Editing a helical minibinder against Acel_0286

The starting design is an 89-residue minibinder that lays two helices against Acel_0286, a nucleotide-binding protein from Acidothermus cellulolyticus. The structures here, like every change in binding, come from prediction rather than measurement.

Target sequence: MPESSFDVVSKADRQEVDNALNQTAKKIAQRFDFKDTGAQIRWSGDLGVEIRANSADRTLAVLDVFKEMLIKRGVSLKFLDVGEPKPSGKEFRLAVTIKQGIPTETARRLITLIKDEGPRGVHAQIQGDQLRVSSKKKDDLQAVIALLKAKDLDIALQFTNYR

Starting binder: EEEERDEAERIMALIKRIWRRLVRIERILVRLEEREAEEEENGGERYENRRDERKRRRRLARIRRILDDIEEIFHKLYNRAERRRKRRQ

Predicted starting complex, target first:
């Protein structure tokens, strides 16, 4: 019998992240408690977000606003890899990385999870930064999706490219 | 004039003190909002009652609106005190 399949991916919606970043920048420009603090948020490369302010607490406050905007736009906070505020001259900088794709170590853990707790006859394999899951039974594929959605994973997953 | 400026500065200092506490409340609210979003992502068998889920979401949204309203009020109070501090001097 031909096998059915789908892909497991972790893709951040770059446009929605950008929208949330711009809303954050606008809001911090208007708040009196950020006046004269140098508070700002901007892209730093393709997947980096840099927050600056005159204190570590101020950078964390900007991060909270950013988190609020992301939540309102339906962007999972699991996409965020948040660093520590670091002094840089007279200011503090906080680096945030937007995680894209499934790291190989995480993909291996997902494969093990599917093998240990999923239906028999399901195969999962790494394809670049995503997984391909296949089975002769479509009901098995739905069971895998349900399994992955039910786990409290530290990565945001999407299920696409159904065959 | 000097007395009015001193009072405005005291008011601004009080506003800043209270505001720092509001920022802490906002941080807690963001954590609660994050947890609610994660429960939606982890749906299926973990949700026992959709009416309870809707009630929690409505409650959080109401709290967010109240916090936003308080933020706006404090913004207006701060600007008023700042104008009084800077008046004619």
């Amino acid at each position: 019998m031909p096998e059915s399949s789908f892909d497991v991916v972790s893709k951040a919606d770059r446009q929605e992240v950008d929208n949330a970043l711009n809303q954050t920048a606008k809001k911090i420009a208007q708040r009196f408690d950020f006046k004269d603090t140098g508070a700002q948020i901007r892209w730093s490369g393709d997947l980096g977000v840099e927050i600056r302010a005159n204190s570590a607490d101020r950078t964390l406050a900007v991060l909270d606003v950013f988190k609020e905007m992301l939540i309102k736009r339906g962007v999972s906070l699991k996409f965020l890899d948040v660093g520590e505020p670091k002094p840089s001259g007279k200011e503090f900088r906080l680096a945030v990385t937007i995680k894209q794709g499934i790291p190989t170590e995480t993909a291996r853990r997902l494969i093990t999870l599917i093998k240990d707790e999923g239906p028999r006859g399901v195969h999962a394999q790494i394809q670049g930064d995503q997984l391909r899951v296949s089975s002769k039974k479509k009901d098995d594929l739905q069971a895998v999706i349900a399994l992955l959605k039910a786990k409290d994973l530290d990565i945001a997953l999407q299920f696409t490219n159904y065959r | 004039e000097e007395e009015e400026r001193d009072e405005a500065e005291r008011i601004m200092a009080l506003i800043k003190r209270i505001w720092r506490r509001l920022v802490r409340i906002e941080r807690i609210l963001v954590r609660l909002e994050e947890r609610e979003a994660e429960e939606e992502e982890n749906g299926g068998e973990r949700y026992e009652n959709r009416r309870d889920e809707r009630k929690r979401r409505r409650r959080l949204a109401r709290i967010r609106r109240i916090l936003d309203d308080i933020e706006e009020i404090f913004h207006k109070l701060y600007n008023r005190a700042e104008r009084r501090r800077k008046r004619r001097q």

At one end of the interface, the binder's Ile15, Trp19, His75 and Tyr78 gather around the target's Phe32. In the middle, binder Glu26, Arg27 and Arg64 form salt bridges with target Arg31, Asp64 and Glu68, respectively. The binder's first helix then runs past the target's Lys67 and Ile71 toward Ser76, Leu77 and Lys78. Each step edits the best design so far, called the incumbent, and is compared with it.

1. Is the I15L+Y78L variant predicted to bind the target worse? Yes, far worse. Binder Ile15 and Tyr78 reach target Phe32 from different helices, and with leucine at both positions the complex has no reliable modelled arrangement. Leucine is hydrophobic, but it branches differently from isoleucine and lacks tyrosine's ring, so the fit around Phe32 may suffer. Either edit could be responsible.

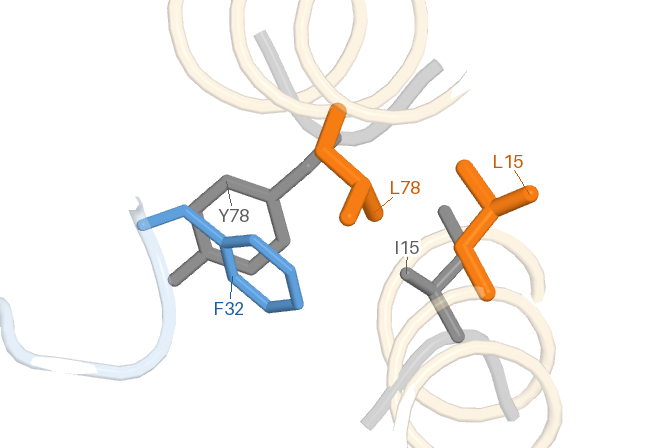
I15L and Y78L beside target Phe32, with old side chains in gray, new ones in orange and target residues in blue. Only one of the repeated predictions is pictured each time, with dashes for its possible hydrogen bonds; the description keeps to bonds found in a majority of the models.

2. Is the R64E variant predicted to be the better binder? No, it is predicted to be much worse. Arg64, on the binder's second helix, lies against target Glu68 and pairs with its charge. Glutamate would put one negative charge in front of another, a likely reason the binder no longer settles into a clear position.

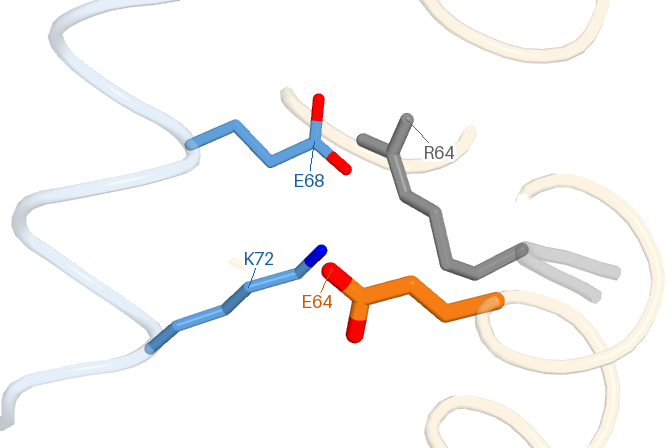
R64E with target Glu68 and Lys72.

3. Is E34Q+A37M predicted to improve on the incumbent? Yes, it is an improvement. On the first helix, Gln34 keeps the contact that Glu34 made with target Leu77, without the charge. Ala37 had no consistent partner, whereas Met37 reaches target Ile71, Gly74 and Val75. Covering this nonpolar patch plausibly helps, though so might a neutral neighbor for Leu77, and the effects cannot be separated. Both edits are carried forward.

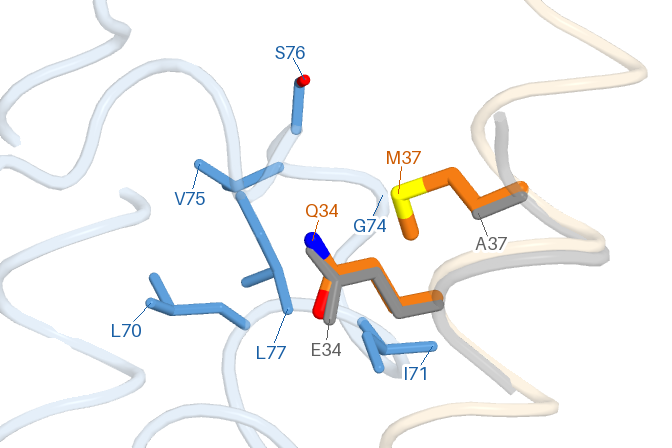
E34Q and A37M near target Ile71, Gly74, Val75 and Leu77.

4. Can the E33D variant be expected to out-bind the incumbent? No, it falls short. Binder position 33 touches target Ile71 as either glutamate or aspartate, but its neighbors shift: Met37 loses Ile71, and Val30 moves from target Lys67 to Glu68. Aspartate is one carbon shorter, so it probably offers Ile71 less nonpolar surface while holding its charge closer to the helix.

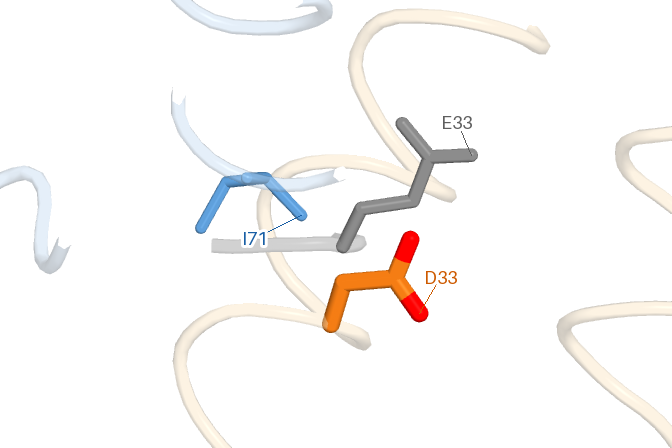
E33D beside target Ile71.

5. Is the R64K variant expected to bind worse? Yes, worse. The binder's Lys64 preserves both the contact and the salt bridge with target Glu68, but its positive charge now sits near target Lys72, and binder Val30 again trades Lys67 for Glu68. Charge alone seems insufficient. Arginine's broad, flat tip may engage Glu68 in a geometry that lysine cannot copy.

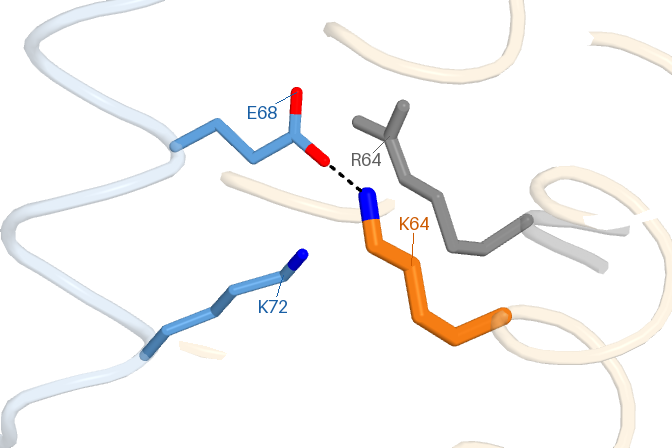
R64K with target Glu68 and Lys72.

6. Is V30I+N42E the better binder in the prediction? No, the two are comparable. Binder Ile30 rests against target Lys67 just as valine did. Position 42 gives up its hydrogen bond to target Asp152 and meets Lys149 instead, while binder Gln34 gains hydrogen bonds to Ser76 and the Leu77 backbone, and Glu38 forms a salt bridge with target Lys78. Gains and losses may cancel. Neither edit is kept.

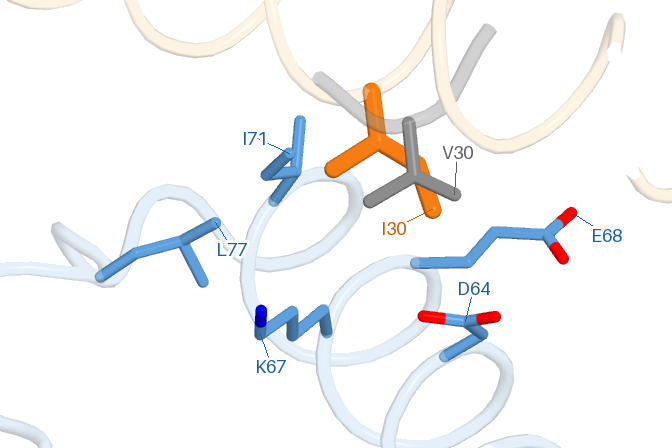
V30I among target Asp64, Lys67, Glu68, Ile71 and Leu77.

7. Would E33V be a predicted improvement on the incumbent? No, it is a long way backward. Valine still touches target Ile71, and a hydrophobic pairing looks sensible. Yet binder Val30 loses Lys67, Met37 loses Val75, and Arg64 no longer lies against Glu68. New salt bridges to target Lys27 and Lys72 do not make up the difference. Valine is short and branches next to the backbone, which may cost both reach and helix stability.

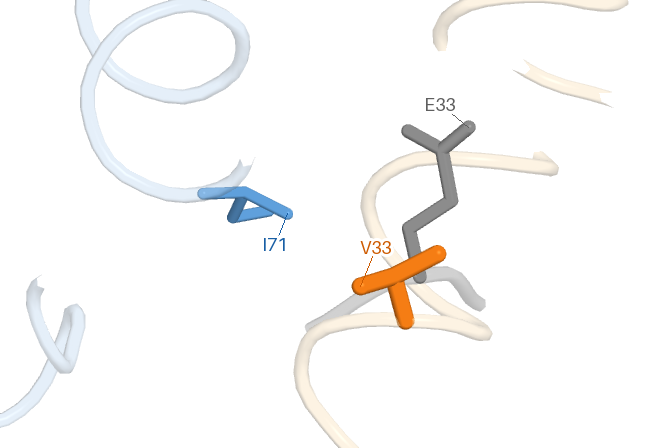
E33V beside target Ile71.

8. Can I15F+E33D beat the incumbent's predicted binding? No, it falls far short. The binder's Ile15 touched target Phe32 and its Glu33 touched Ile71, but this variant cannot be placed with any certainty. E33D alone did less harm in step 4, which suggests that phenylalanine adds to the damage, perhaps by crowding the side chains around Phe32.

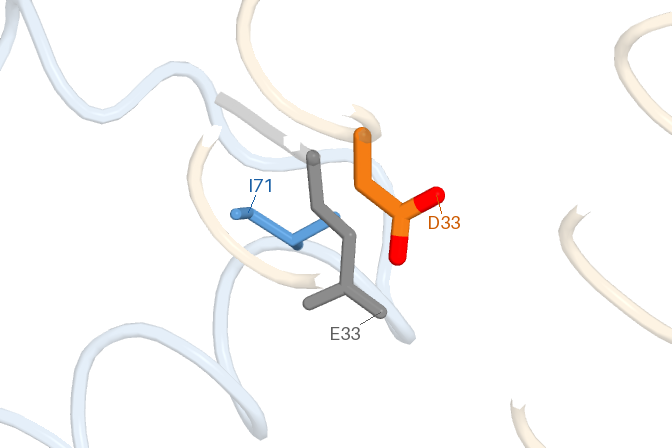
E33D beside target Ile71.

9. Is the K86R variant predicted to bind worse? No, about equally. Position 86, near the end of the binder's second helix, sits close to Lys35 in a target loop. Arginine leaves the same two positive charges near each other, so the interface changes little. The incumbent keeps its lysine.

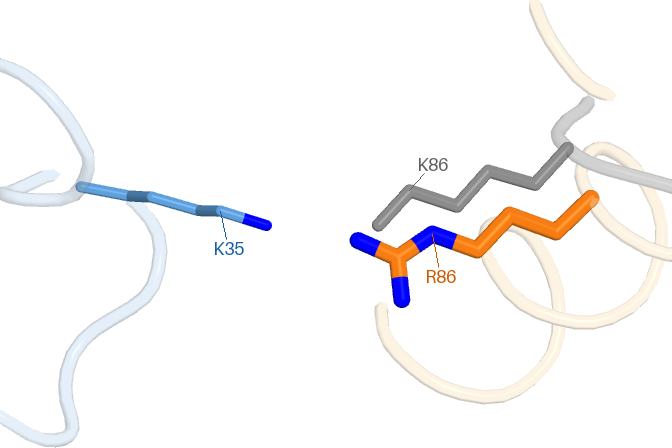
K86R near target Lys35.

10. Does the prediction make W19M+R64M the better binder? No, a far worse one, with no dependable placement on the target. In the incumbent, Trp19 spreads across target Arg31, Phe32 and Asp33 and hydrogen bonds to Asp33. Methionine has neither the ring nor the hydrogen bond donor, and at binder position 64 it cannot form a salt bridge with Glu68. The share of each loss is unknown.

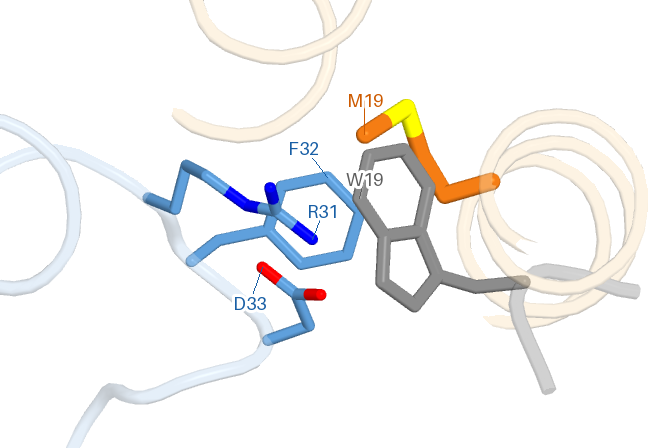
W19M with target Arg31, Phe32 and Asp33.

11. Is R27Y expected to be an advance on the incumbent? No, it is a large setback. Binder Arg27 lies along target Asp64 and forms a salt bridge with it. Tyrosine only grazes that residue, and binder Val30 loses Lys67 as well. An uncharged, rigid ring appears to be a poor substitute for a flexible positive side chain on this acidic stretch of target helix.

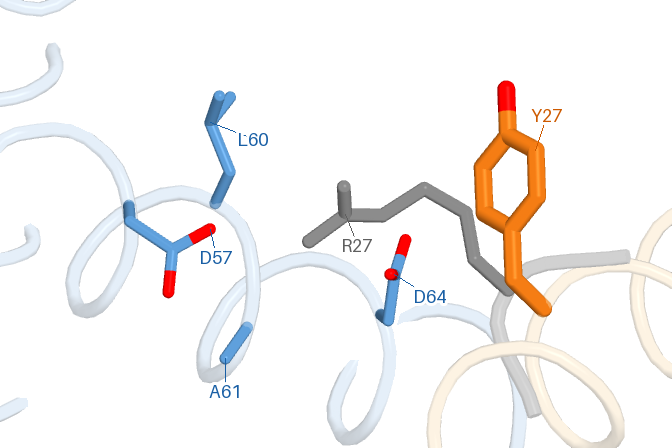
R27Y with target Asp57, Leu60, Ala61 and Asp64.

12. Can E41S+Y78R out-bind the incumbent in the model? No, it falls well short. Binder Glu41 hydrogen bonds to Ser76 in a target loop, while the shorter serine loses that bond and merely brushes Lys149. Arg78 still touches target Phe32, but without tyrosine's aromatic ring, and the salt bridge from binder Glu82 to target Lys35 disappears. Both ends of the interface change, so neither edit can take the blame alone.

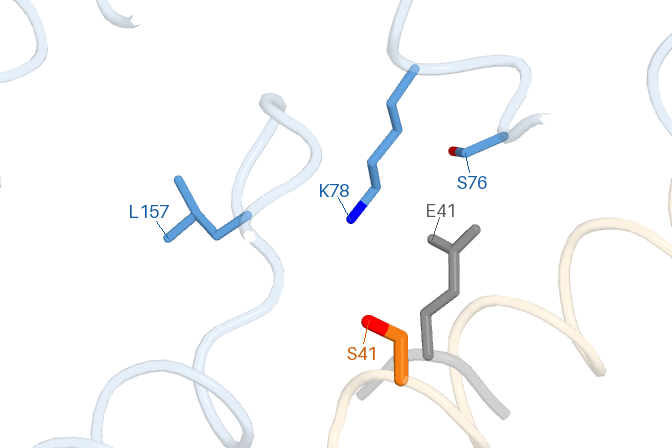
E41S with target Ser76, Lys78 and Leu157.

13. Is the I15V variant expected to bind the target worse? No, about the same. Valine at binder position 15 keeps isoleucine's contact with target Phe32. It is one carbon smaller but branches at the same point, suggesting that this spot accepts a compact hydrophobic residue of similar shape. Ile15 stays.

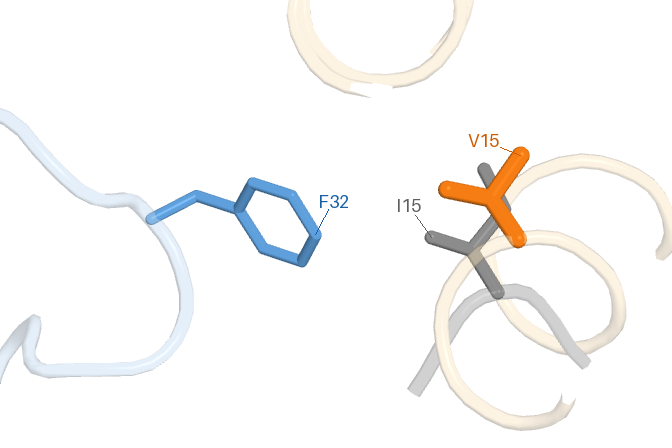
I15V beside target Phe32.

14. Is W19L+E26D predicted to be the stronger binder? No, it is predicted to be much weaker, and its position on the target becomes uncertain. Leucine cannot supply binder Trp19's broad face or its hydrogen bond to target Asp33. Shortening binder Glu26 may also strain the salt bridge with Arg31. Both replacements of Trp19 have fared badly, although each came with a second edit.

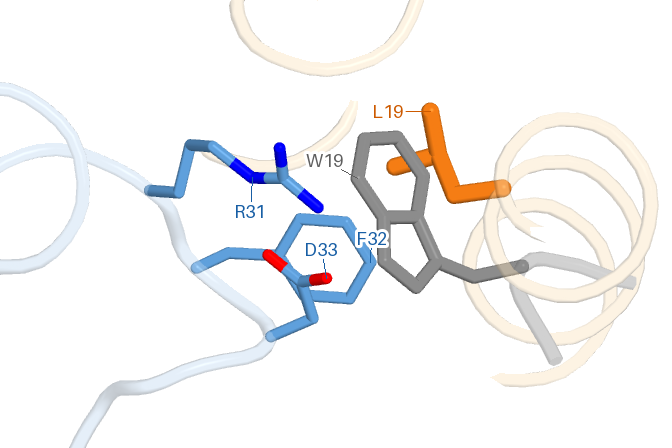
W19L with target Arg31, Phe32 and Asp33.

15. Does R64N improve on the incumbent's predicted binding? No, it is a large move backward. The binder's short, neutral Asn64 loses the salt bridge with target Glu68 and touches Lys72 instead. Binder Val30 slips off Lys67, and Glu38 leaves Lys78. Together with steps 2 and 5, this suggests that the site needs both arginine's charge and its shape.

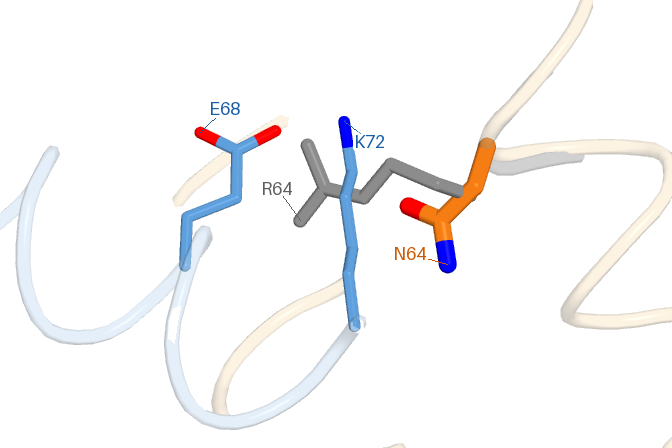
R64N with target Glu68 and Lys72, the old binder laid onto the new pose.

16. Can I15L+F74Y be expected to outdo the incumbent? No, it falls far short and yields no trustworthy model of the complex. Binder Ile15 contacts target Phe32, while Phe74 only skims it. Leucine changes the shape of that contact, and tyrosine adds a hydroxyl beside a largely nonpolar cluster. I15L also appeared in step 1, making it a suspect, but it is never tested alone.

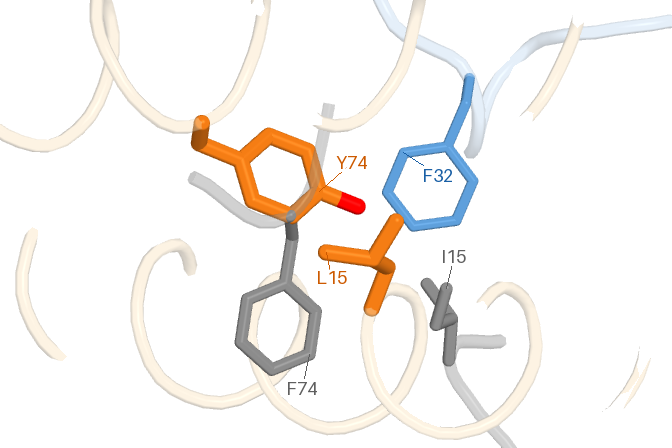
I15L and F74Y around target Phe32.

17. Is the E33M variant predicted to bind worse? No, better. Binder Met33 keeps the contact with target Ile71 and extends to Glu68. Binder Val30 adds target Asp64, and binder Glu71 gains a salt bridge with Lys27 and a contact with Arg31. Arg64 no longer rests against Glu68 but retains their salt bridge. Methionine has glutamate's reach without its charge, which may explain why it suits this spot better than the shorter aspartate and valine. The edit is kept.

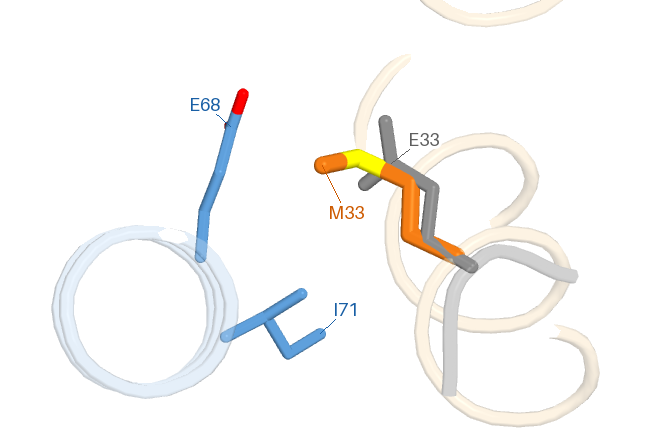
E33M with target Glu68 and Ile71.

The best design overall combines E33M, E34Q and A37M. It is predicted to bind far better than the start, and its interface is modelled with confidence.

Final binder: EEEERDEAERIMALIKRIWRRLVRIERILVRLMQREMEEEENGGERYENRRDERKRRRRLARIRRILDDIEEIFHKLYNRAERRRKRRQ

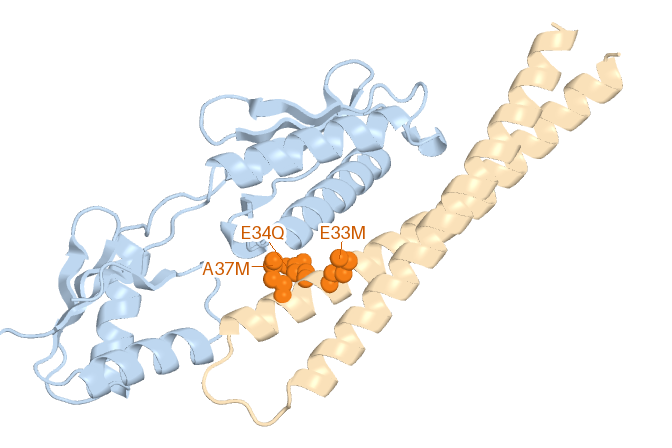
The final complex, with the target in pale blue, the binder in pale orange and side chains that differ from the start as orange spheres.

Around the target's Ile71, the predictions favor long, flexible, nonpolar side chains. The clearest case is methionine at binder position 33, where shorter residues are best avoided. Met37 and the neutral Gln34, beside target Leu77, are supported as a pair. Nearby, binder position 30 appears to accept valine or isoleucine, and every variant seen to lose its contact with target Lys67 fares worse.

On the target's acidic stretch, the predictions favor arginine at binder position 27, facing Asp57 and Asp64, and at position 64, facing Glu68. Avoid an aromatic ring at the first, and neutral or acidic residues at the second, where even lysine costs predicted binding.

Around the target's Phe32, they favor isoleucine or valine at binder position 15, with Trp19, Phe74, His75 and Tyr78 left in place. The case for keeping Trp19, Phe74 and Tyr78 rests on paired edits, as does the case for the polar contacts of Glu26 and Glu41, and His75 is untested. Still, every variant that replaces one of these aromatic residues is predicted to bind far worse, so the safer course is to preserve that cluster and the two arginines while giving target Ile71 nonpolar partners long enough to reach it.